Interviewer: This site on a sterol-binding domain protein from Bacillota mixes greasy side chains with polar groups. How can a nanobody bury the former without stranding the latter?

The target sequence is MQFTEMLEKVRAGTESASVDGEPVFQFALSGDNGGDFYISVANGKGEVSEGQAEDADVTIEMSDENFNKLLHGKLNATTAFMVGKIKIKGDLSLAMKLQSLLG

The starting nanobody is QVQLVESGGGSVQAGGSLRLSCAASGKTSIINYLGWFRQAPGKEREGVAALLKSNGAAYYADSVKGRFTVSLDNAKNTVYLQMNSLKPEDTALYYCAALRVLGGGALLLGFTIYWGQGTQVTVSA

In silico complex, binder last:
């Protein structure tokens, strides 16, 4: 699955966000079909932008393969986090509050 | 509301073994996962092993598979990490973690995590 196709799926899932404030979530995907994007939350909605945010509140790192599995329901995010397939840097509590964004 | 107390850390030669314990107390009925993270100096905290309380399923980071075993004594609410064939790169502060699942999206994690104070493991060459 190519990076741009993954972004289209993310955009479809970000129409509402149950998160206080206006956090910025950076994603960094490794691998041949990886790339960087970020989700900016404002007015209860998430917006997806390619690249690196200047002031991300939290950074979420994983392989492109694992991200693809997450998007297709083939990887449990909690288990993946607990064993290091998903790495979270920055405000860990903030990442935990945005549970409905893609789900 | 959930308290975690680790023990069993120490110093050991490469190739040796240690067993870490983590006693959980408080509102432990709300916890879905028990597990272990570690943090080496200058590095980010990383997940090592996890156990799903409901069925005992165990999960491991690739770097520790075959060497570490996580287990749970339900009667004591105590999770263990058996660490065999230890290497200098296993040197870290080891944290017990308890995780309550609040709901789940495909990408973003819906959970609360409770941490212990950490117990030091030092592996000499």
């Amino acid at each position: 699955m190519q990076f741009t196709e993954m972004l289209e799926k993310v955009r479809a899932g970000t129409e509402s966000a149950s998160v206080d404030g206006e956090p910025v979530f950076q994603f960094a995907l490794s691998g041949d079909n990886g790339g960087d994007f970020y989700i900016s939350v404002a007015n209860g909605k998430g917006e997806v932008s390619e690249g690196q945010a200047e002031d991300a509140d939290v950074t979420i790192e994983m392989s492109d393969e694992n991200f693809n599995k997450l998007l297709h329901g083939k990887l449990n995010a909690t288990t993946a986090f607990m064993v290091g397939k998903i790495k979270i840097k920055g405000d860990l509590s903030l990442a935990m509050k945005l549970q409905s964004l893609l789900g | 509301q959930v308290q975690l107390v680790e023990s069993g850390g120490g110093s050991v030669q490469a190739g040796g073994s240690l067993r870490l314990s983590c006693a959980a107390s408080g509102k432990t009925s709300i916890i879905n996962y028990l597990g272990w993270f570690r943090q080496a100096p200058g590095k980010e905290r990383e997940g090592v092993a996890a156990l799903l309380k409901s069925n005992g399923a165990a999960y491991y980071a690739d770097s520790v598979k075959g060497r570490f075993t996580v287990s749970l004594d339900n009667a004591k609410n105590t999770v263990y990490l058996q660490m065999n064939s230890l290497k200098p790169e296993d040197t870290a502060l080891y944290y017990c973690a308890a995780l309550r699942v609040l709901g789940g999206g495909a990408l973003l994690l819906g959970f609360t995590i409770y941490w212990g104070q950490g117990t030091q493991v030092t592996v000499s060459a």

Designer: The starting binder covers target Phe81 and Met82 with its framework, while its long CDR3 loop reaches target Met96, Leu98 and Leu102. Structures and binding effects here are predictions from modelled interfaces, not measurements. Numbering is sequential along each chain, without an antibody scheme. Replacements are always in the binder, and each variant is compared with the baseline, the best design so far.

Interviewer: Take A50D/L108M/L109R/G110A. Ala50 in CDR2 rests on target Met82. In CDR3, Leu108 meets target Leu98, and Leu109 and Gly110 graze target Met96.

Designer: This is predicted to destabilize the complex severely, leaving no reliable binding pose. Placing charges beside greasy surfaces may cost too much hydration.

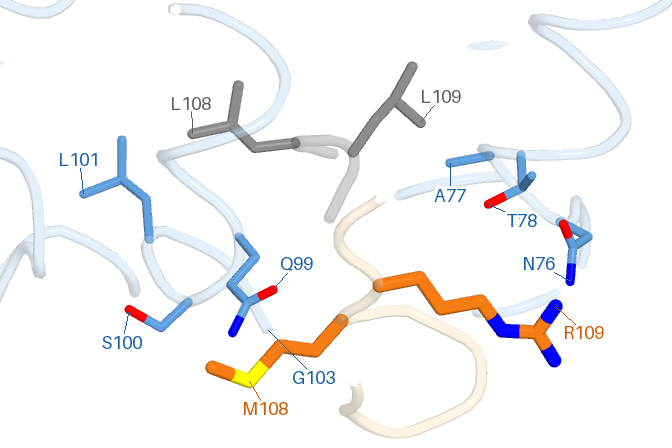
L108M and L109R are overlaid on the earlier pose near target Thr78 and Gln99, with old side chains gray, new ones orange and target residues blue. Dashes in these pictures mark polar contacts in a single prediction; the text goes by what most predictions agree on, which may be fewer bonds.

Interviewer: What about Y33L/G105D/L107F/F111W? Tyr33 in CDR1 covers target Thr78 and Met82 and hydrogen-bonds to Thr79. Gly105 bonds backbone to backbone with target Gln99, Leu107 contacts target Phe27, Phe67 and Leu102, and Phe111 meets target Phe81 and Met96.

Designer: A large destabilization is predicted, with no dependable pose. Leucine cannot make tyrosine's side-chain hydrogen bond, and the larger rings may not fit.

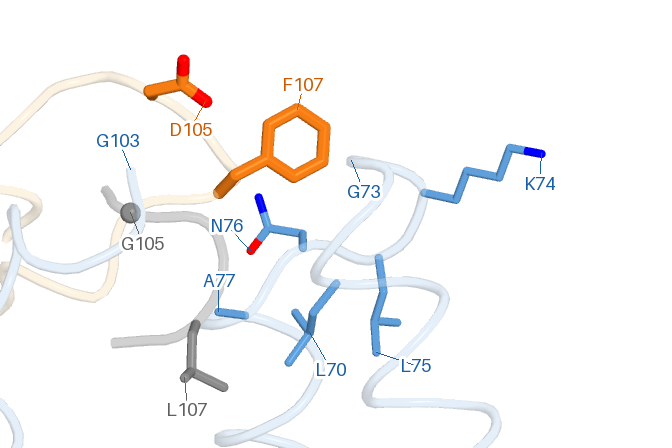
L107F and G105D are overlaid on the earlier pose near target Leu70, Leu75 and Gly103.

Interviewer: Y33L/L102Y/G104Y/A106L replaces that same tyrosine. In CDR3, Leu102 has no lasting contact, Gly104 brushes target Gln99, and Ala106 skims target Leu70 and Leu102.

Designer: The complex is again predicted to be much less stable, and its arrangement is uncertain. Losing Tyr33 is a shared suspect, though added bulk could also distort the loop.

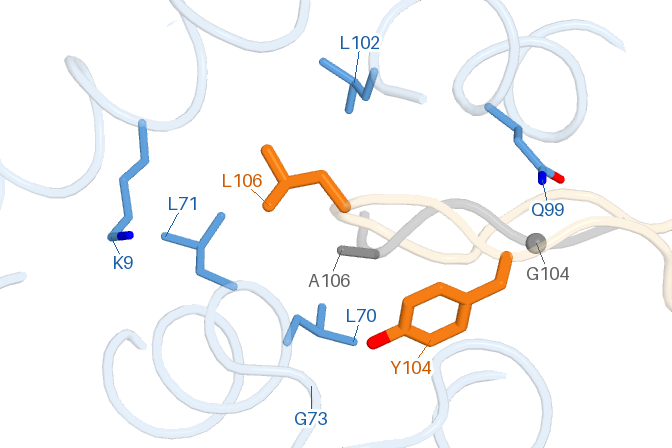
A106L and G104Y appear near target Leu70, Leu71 and Gln99.

Interviewer: L99V/A106I/L109F stays within CDR3. Leu99 lies against target Thr78 and Met82, Ala106 only skims the surface, and Leu109 grazes target Ala95 and Met96.

Designer: It is predicted to stabilize the complex and becomes the baseline. Phe109 reaches target Ile60, Ile86, Ile88 and Leu98. Ile106 meets target Leu71 and forms a backbone hydrogen bond with target Leu102, while Val99 keeps target Met82. Burying a ring among aliphatic side chains plausibly helps, although the replacements share the credit.

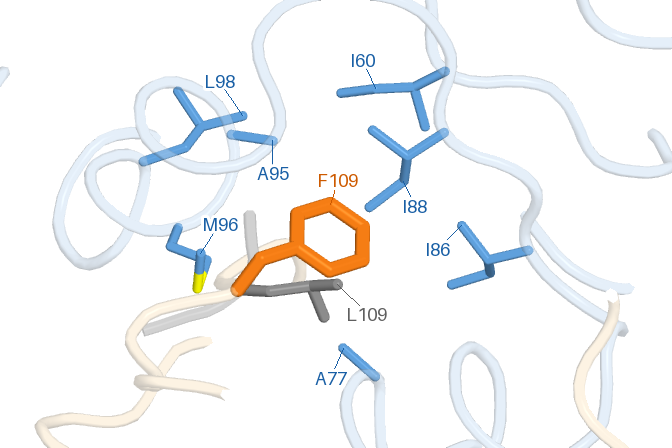
L109F is shown with target Ile60, Ile86, Ile88 and Leu98.

Interviewer: How about L108I/F109V? Leu108 now just brushes target Ala77 and Gln99, and Phe109 occupies that aliphatic pocket.

Designer: Predicted stability is essentially unchanged, so the baseline stays. Val109 makes only glancing contacts, but Ile108 picks up target Phe27 and Met96. One hydrophobic neighbor may compensate for the other.

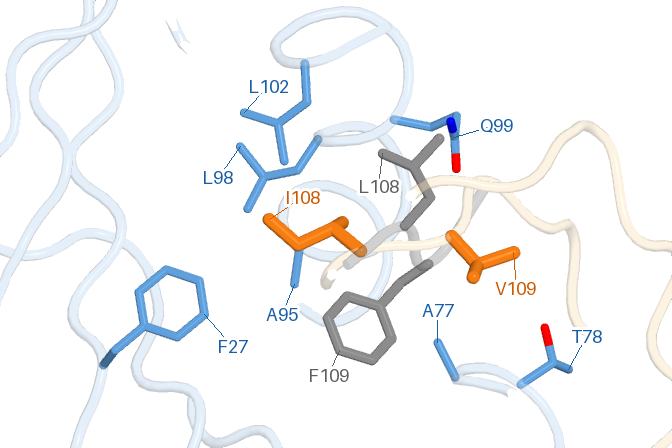
F109V and L108I appear with target Phe27, Ala77 and Leu98.

Interviewer: Consider A50W/G103N/F111I. Ala50 sits on target Met82, binder Gly103 grazes target Gln99, and Phe111 contacts target Phe81 and Met96.

Designer: These are predicted to destabilize the complex greatly, and no credible pose emerges. Tryptophan may crowd the methionine, while isoleucine gives up a flat aromatic face.

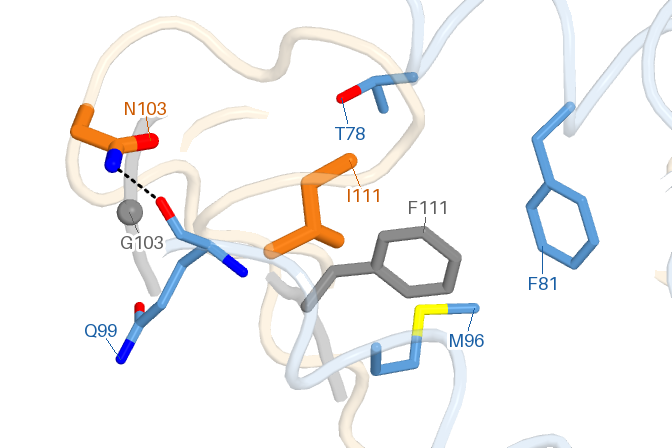
F111I and G103N are drawn with target Phe81, Met96 and Gln99.

Interviewer: And Y33H/A50G/I106M/F109R? Tyr33 and Ala50 share target Met82, Ile106 holds target Leu71 and Leu102, and Phe109 fills the pocket.

Designer: The prediction is a less stable complex. His33 keeps only target Thr78, Gly50 loses steady contact, Met106 brushes target Gln99, and Arg109 merely grazes target Lys97. Binder Tyr59 and Ala61 gain target Val83, but that apparently cannot repay the lost hydrophobic burial.

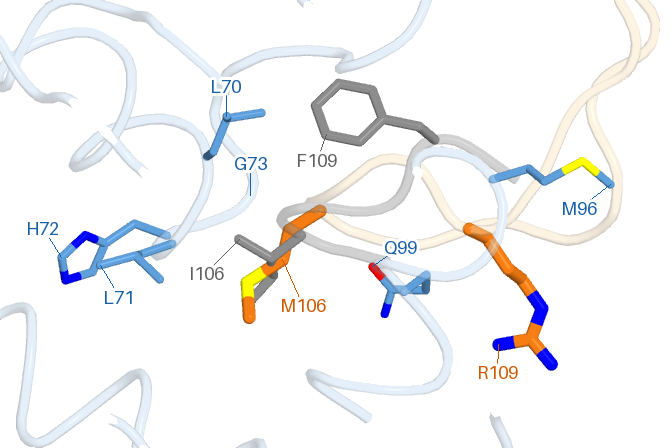
F109R and I106M appear near target Leu70, Leu71 and Met96, with the old binder overlaid on the new pose.

Interviewer: What happens with G35T/Y59F? Gly35 in CDR1 lightly touches target Met82, and Tyr59 in CDR2 leans on target Thr79.

Designer: The pair is predicted to destabilize the complex sharply, without a trustworthy pose. Threonine may take up room the methionine needs, but the missing tyrosine hydroxyl could also matter.

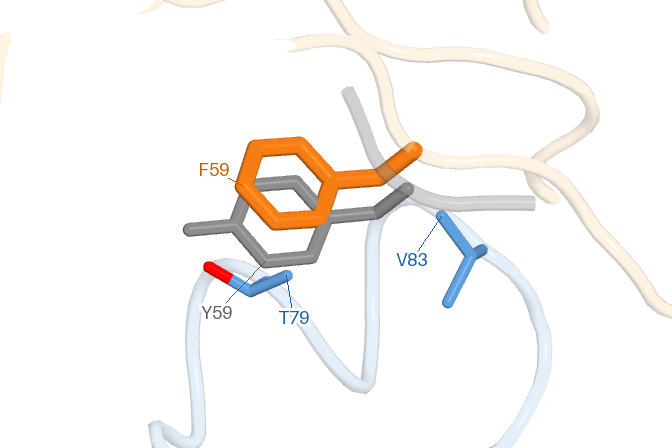
Y59F is shown beside target Thr79 and Val83.

Interviewer: G35E/L102F/I106N/L108F also changes Gly35. Binder Leu102 and Leu108 skim target Gln99, and Ile106 rests on target Leu71.

Designer: Predicted stability falls steeply, and the pose is unresolved. Glutamate puts both bulk and charge near target Met82, and asparagine removes a greasy contact. Either could contribute.

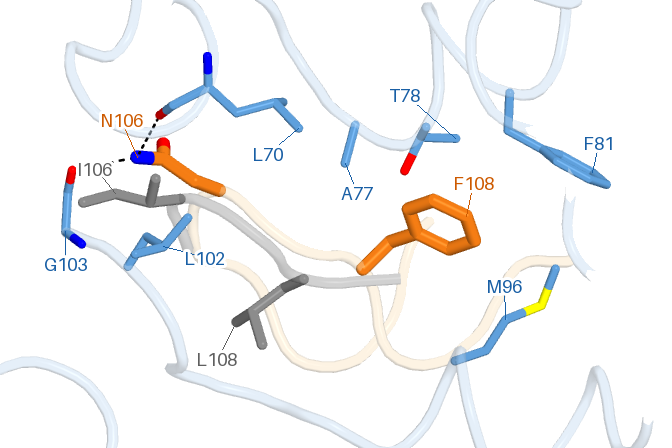
L108F and I106N appear with target Leu70, Ala77 and Leu102.

Interviewer: Try Y59I/L108Y, where Tyr59 contacts target Thr79 and Leu108 grazes target Ala77 and Gln99.

Designer: That is predicted to destabilize the complex. Yet Ile59 touches target Thr79, Val83 and Lys85, Tyr108 lies against target Gln99, and binder Asp62 gains a salt bridge to target Lys85. These added contacts do not explain the loss.

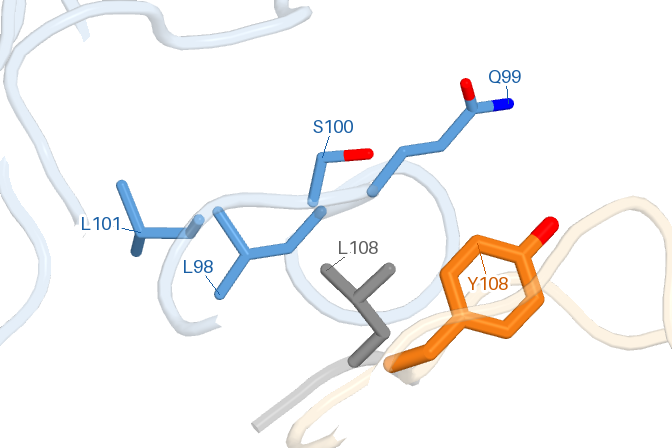
L108Y is drawn with target Leu98, Gln99 and Ser100.

Interviewer: G103S/G105R/L107S/L108S makes CDR3 more polar. Both glycines and Leu108 brush target Gln99, while Leu107 contacts target Phe27, Phe67, Leu70 and Leu102.

Designer: The set is predicted to stabilize the complex, giving a new baseline. Ser107 nestles against target Leu70 and Gly73 and hydrogen-bonds to the backbone of Leu75. Arg105 bonds to the backbone of target Gly103, while Ser103 and Ser108 remain peripheral. Ile106 trades its old partners for target Asn76 and a backbone bond with Ala77, and Tyr33 gains a hydrogen bond to target Asn76. Pairing these polar groups probably outweighs the lost greasy contacts, though no replacement is isolated.

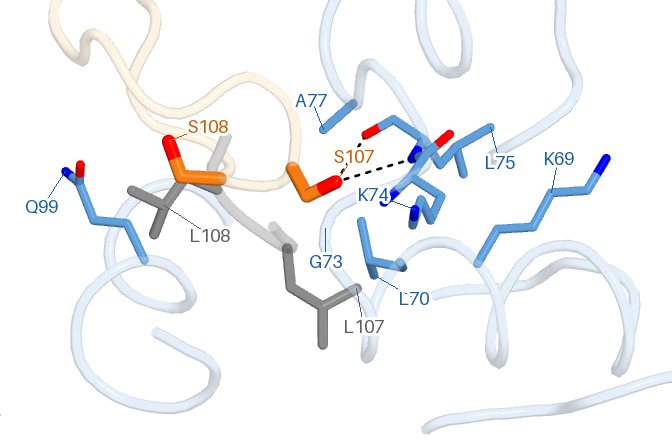
L107S and L108S appear near target Leu70, Gly73 and Leu75, with the old binder overlaid on the new pose.

Interviewer: What of L34F/I106Y/F109Y? Leu34 in CDR1 grazes target Met82, Ile106 holds target Asn76 and Ala77, and Phe109 sits among target Leu70, Ile86, Ile88, Met96 and Leu98.

Designer: Destabilization is predicted. Phe34 stays marginal, Tyr106 has no stable partner, and Tyr109 moves to target Ser18. Ser107 also loses its bond to target Leu75. The greasy pocket may reject a hydroxyl, or the ring at 106 may displace the loop.

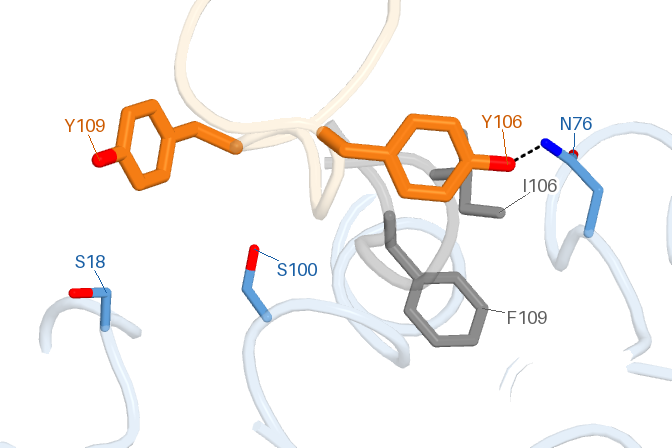
F109Y and I106Y appear near target Ser18 and Asn76, with the old binder overlaid on the new pose.

Interviewer: In S108R/F111N, the serine skims target Ala77 and Gln99, and the phenylalanine contacts target Thr78, Phe81 and Met96.

Designer: This variant is predicted to destabilize the complex. The pose shifts, Arg108 finds no lasting partner, and Asn111 retains only target Met96. A small amide is probably a poor cover for target Phe81.

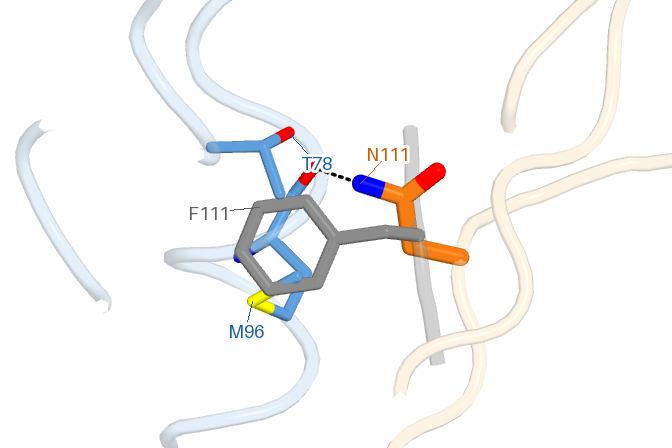
F111N appears near target Thr78 and Met96, with the old binder overlaid on the new pose.

Interviewer: How does Y33V/S107V fare? Tyr33 bonds to target Asn76 and covers Thr78, Thr79 and Met82. Ser107 bonds to the backbone of target Leu75.

Designer: A major loss of stability is predicted, with no convincing pose. Both replacements remove a hydroxyl from a hydrogen-bonding position, and valine also lacks tyrosine's reach.

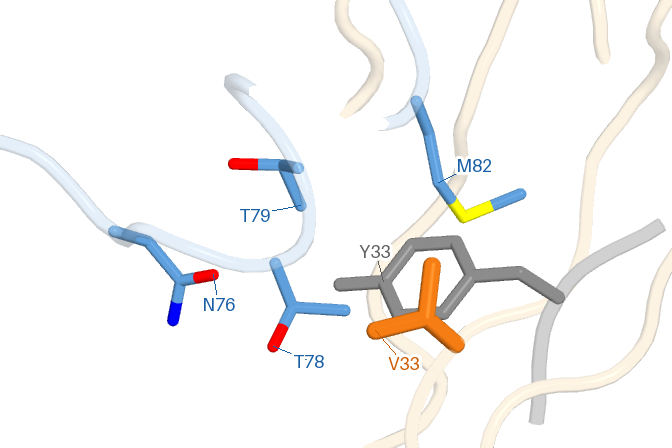
Y33V is shown with target Asn76, Thr78, Thr79 and Met82.

Interviewer: Take L34M/V101L/I106W. Leu34 grazes target Met82, Val101 in CDR3 brushes target Thr78, and Ile106 lies along target Asn76 and Ala77.

Designer: Together they are predicted to destabilize the complex strongly. Met34 stays marginal and Leu101 settles on target Thr78, but Trp106 has no steady contact. The bonds from Tyr33 to target Asn76 and from Ser107 to target Leu75 disappear, suggesting that the large ring unseats the loop.

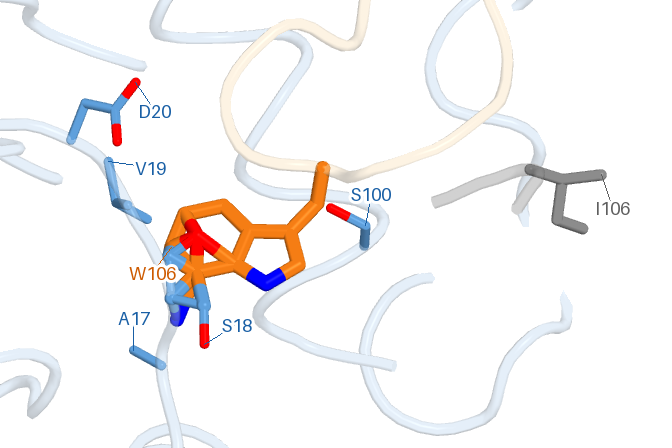
I106W appears near target Ser18, Val19 and Asp20, with the old binder overlaid on the new pose.

Interviewer: And Y33N/V99W/R105N/S107Y? Tyr33 and Val99 touch target Met82, while Arg105 and Ser107 bond to the target backbone at Gly103 and Leu75.

Designer: The complex is predicted to be far less stable, and the binder cannot be reliably placed. Large rings at 99 and 107 may clash, while the shorter asparagines may fall short of their partners.

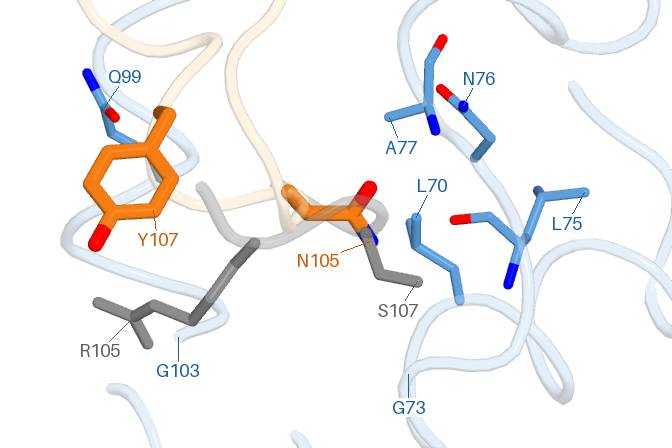
S107Y and R105N are overlaid on the earlier pose near target Leu70, Leu75 and Gly103.

Interviewer: What about L52D/I113V? Leu52 in CDR2 has no persistent contact, and Ile113 in CDR3 grazes target Phe81 and Leu92.

Designer: This pair is predicted to stabilize the complex and is carried into the baseline. Val113 rests on target Leu92, Val99 gains target Thr78, and Asp52 remains without a steady partner. The smaller valine may seat better, though an indirect effect of the aspartate is possible.

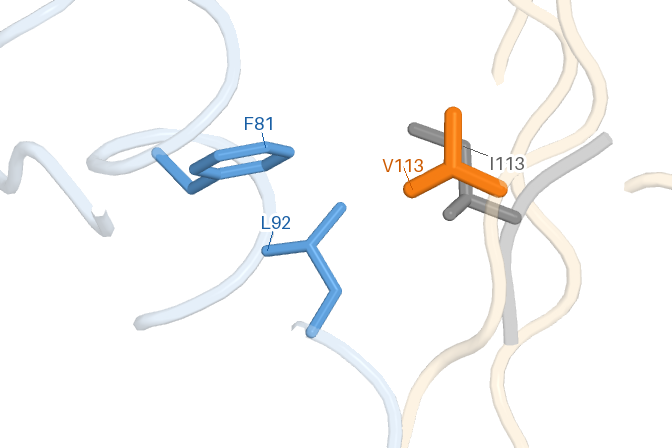
I113V is drawn with target Phe81 and Leu92.

Interviewer: Consider Y59N/A97Y/R105S/F109W. Tyr59 meets target Thr79, Ala97 at the base of CDR3 grazes target Met82, Arg105 bonds to target Gly103, and Phe109 fills the pocket.

Designer: They are predicted to destabilize the complex heavily. Asn59 hydrogen-bonds to target Lys85 and Tyr97 to the backbone of target Met82, but the pose shifts. Ser105 loses contact, Trp109 moves to target Lys97, and framework Phe37 and Glu44 let go of target Phe81, Met82 and Lys89. The new bonds seem to come at the expense of the overall fit.

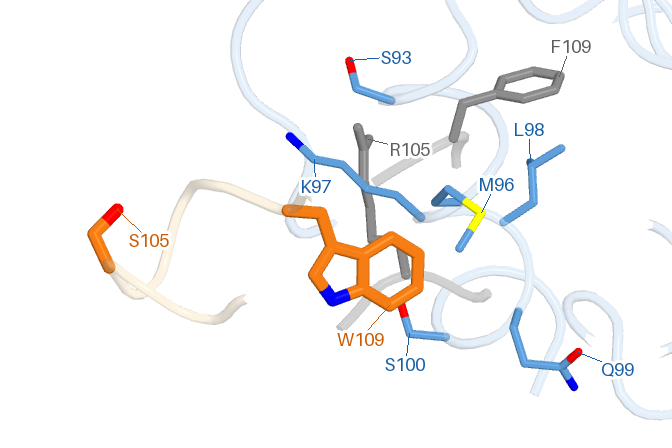
F109W and R105S appear near target Met96, Lys97 and Leu98, with the old binder overlaid on the new pose.

Interviewer: What does I106S/S107L do? Ile106 holds target Asn76 and Ala77, and Ser107 bonds to the backbone of target Lys74 and Leu75.

Designer: A large destabilization is predicted. Leu107 contacts target Leu70, Leu71 and Leu102, but Ser106 has no lasting partner and Arg105 loses its bond to target Gly103. Greasy packing apparently cannot replace this hydrogen-bond network.

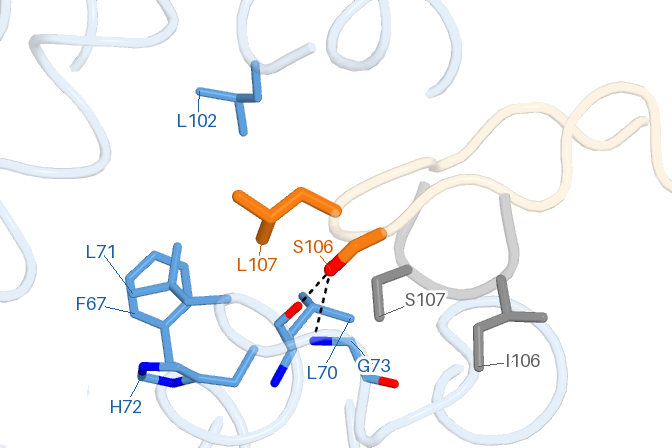
S107L and I106S appear near target Leu70, Leu71 and Leu102, with the old binder overlaid on the new pose.

Interviewer: Which design comes out best overall?

Designer: The one combining L99V/A106I/L109F, G103S/G105R/L107S/L108S and L52D/I113V. Its interface is confidently modelled, and its complex is predicted to be far more stable than the starting one.

Its sequence is QVQLVESGGGSVQAGGSLRLSCAASGKTSIINYLGWFRQAPGKEREGVAALDKSNGAAYYADSVKGRFTVSLDNAKNTVYLQMNSLKPEDTALYYCAAVRVLSGRISSFGFTVYWGQGTQVTVSA

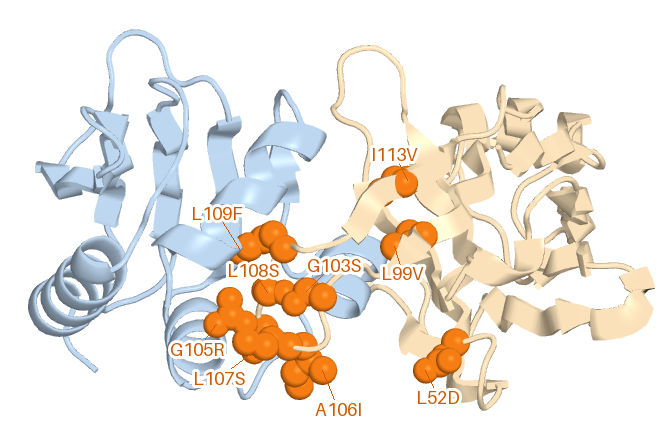
The whole final complex shows the target in pale blue and the binder in pale orange, with side chains that differ from the start as orange spheres.

Interviewer: So what does this target want from a binder?

Designer: The predictions favor a close hydrophobic cover over target Phe81 and Met82, supplied by binder Phe37, Phe111, Val99 and a small Ala50. Tyr33 adds both a ring and a hydrogen bond to target Asn76. At the edges, binder Tyr59 meets target Thr79, Val113 meets target Leu92, and Glu44 forms a salt bridge with target Lys89.

In CDR3, they favor phenylalanine at 109 for the aliphatic pocket, although valine is tolerated alongside Ile108 in an earlier baseline. Beside it, they favor Ile106, a small hydrogen-bonding Ser107 and a long Arg105, all paired with target backbone.

Since replacements come in groups, the cautions are inferences. The predictions argue against losing the ring at binder position 33, enlarging 35 or 50, replacing Phe111, putting large rings at 106, or introducing charge, a hydroxyl or extra bulk at 109.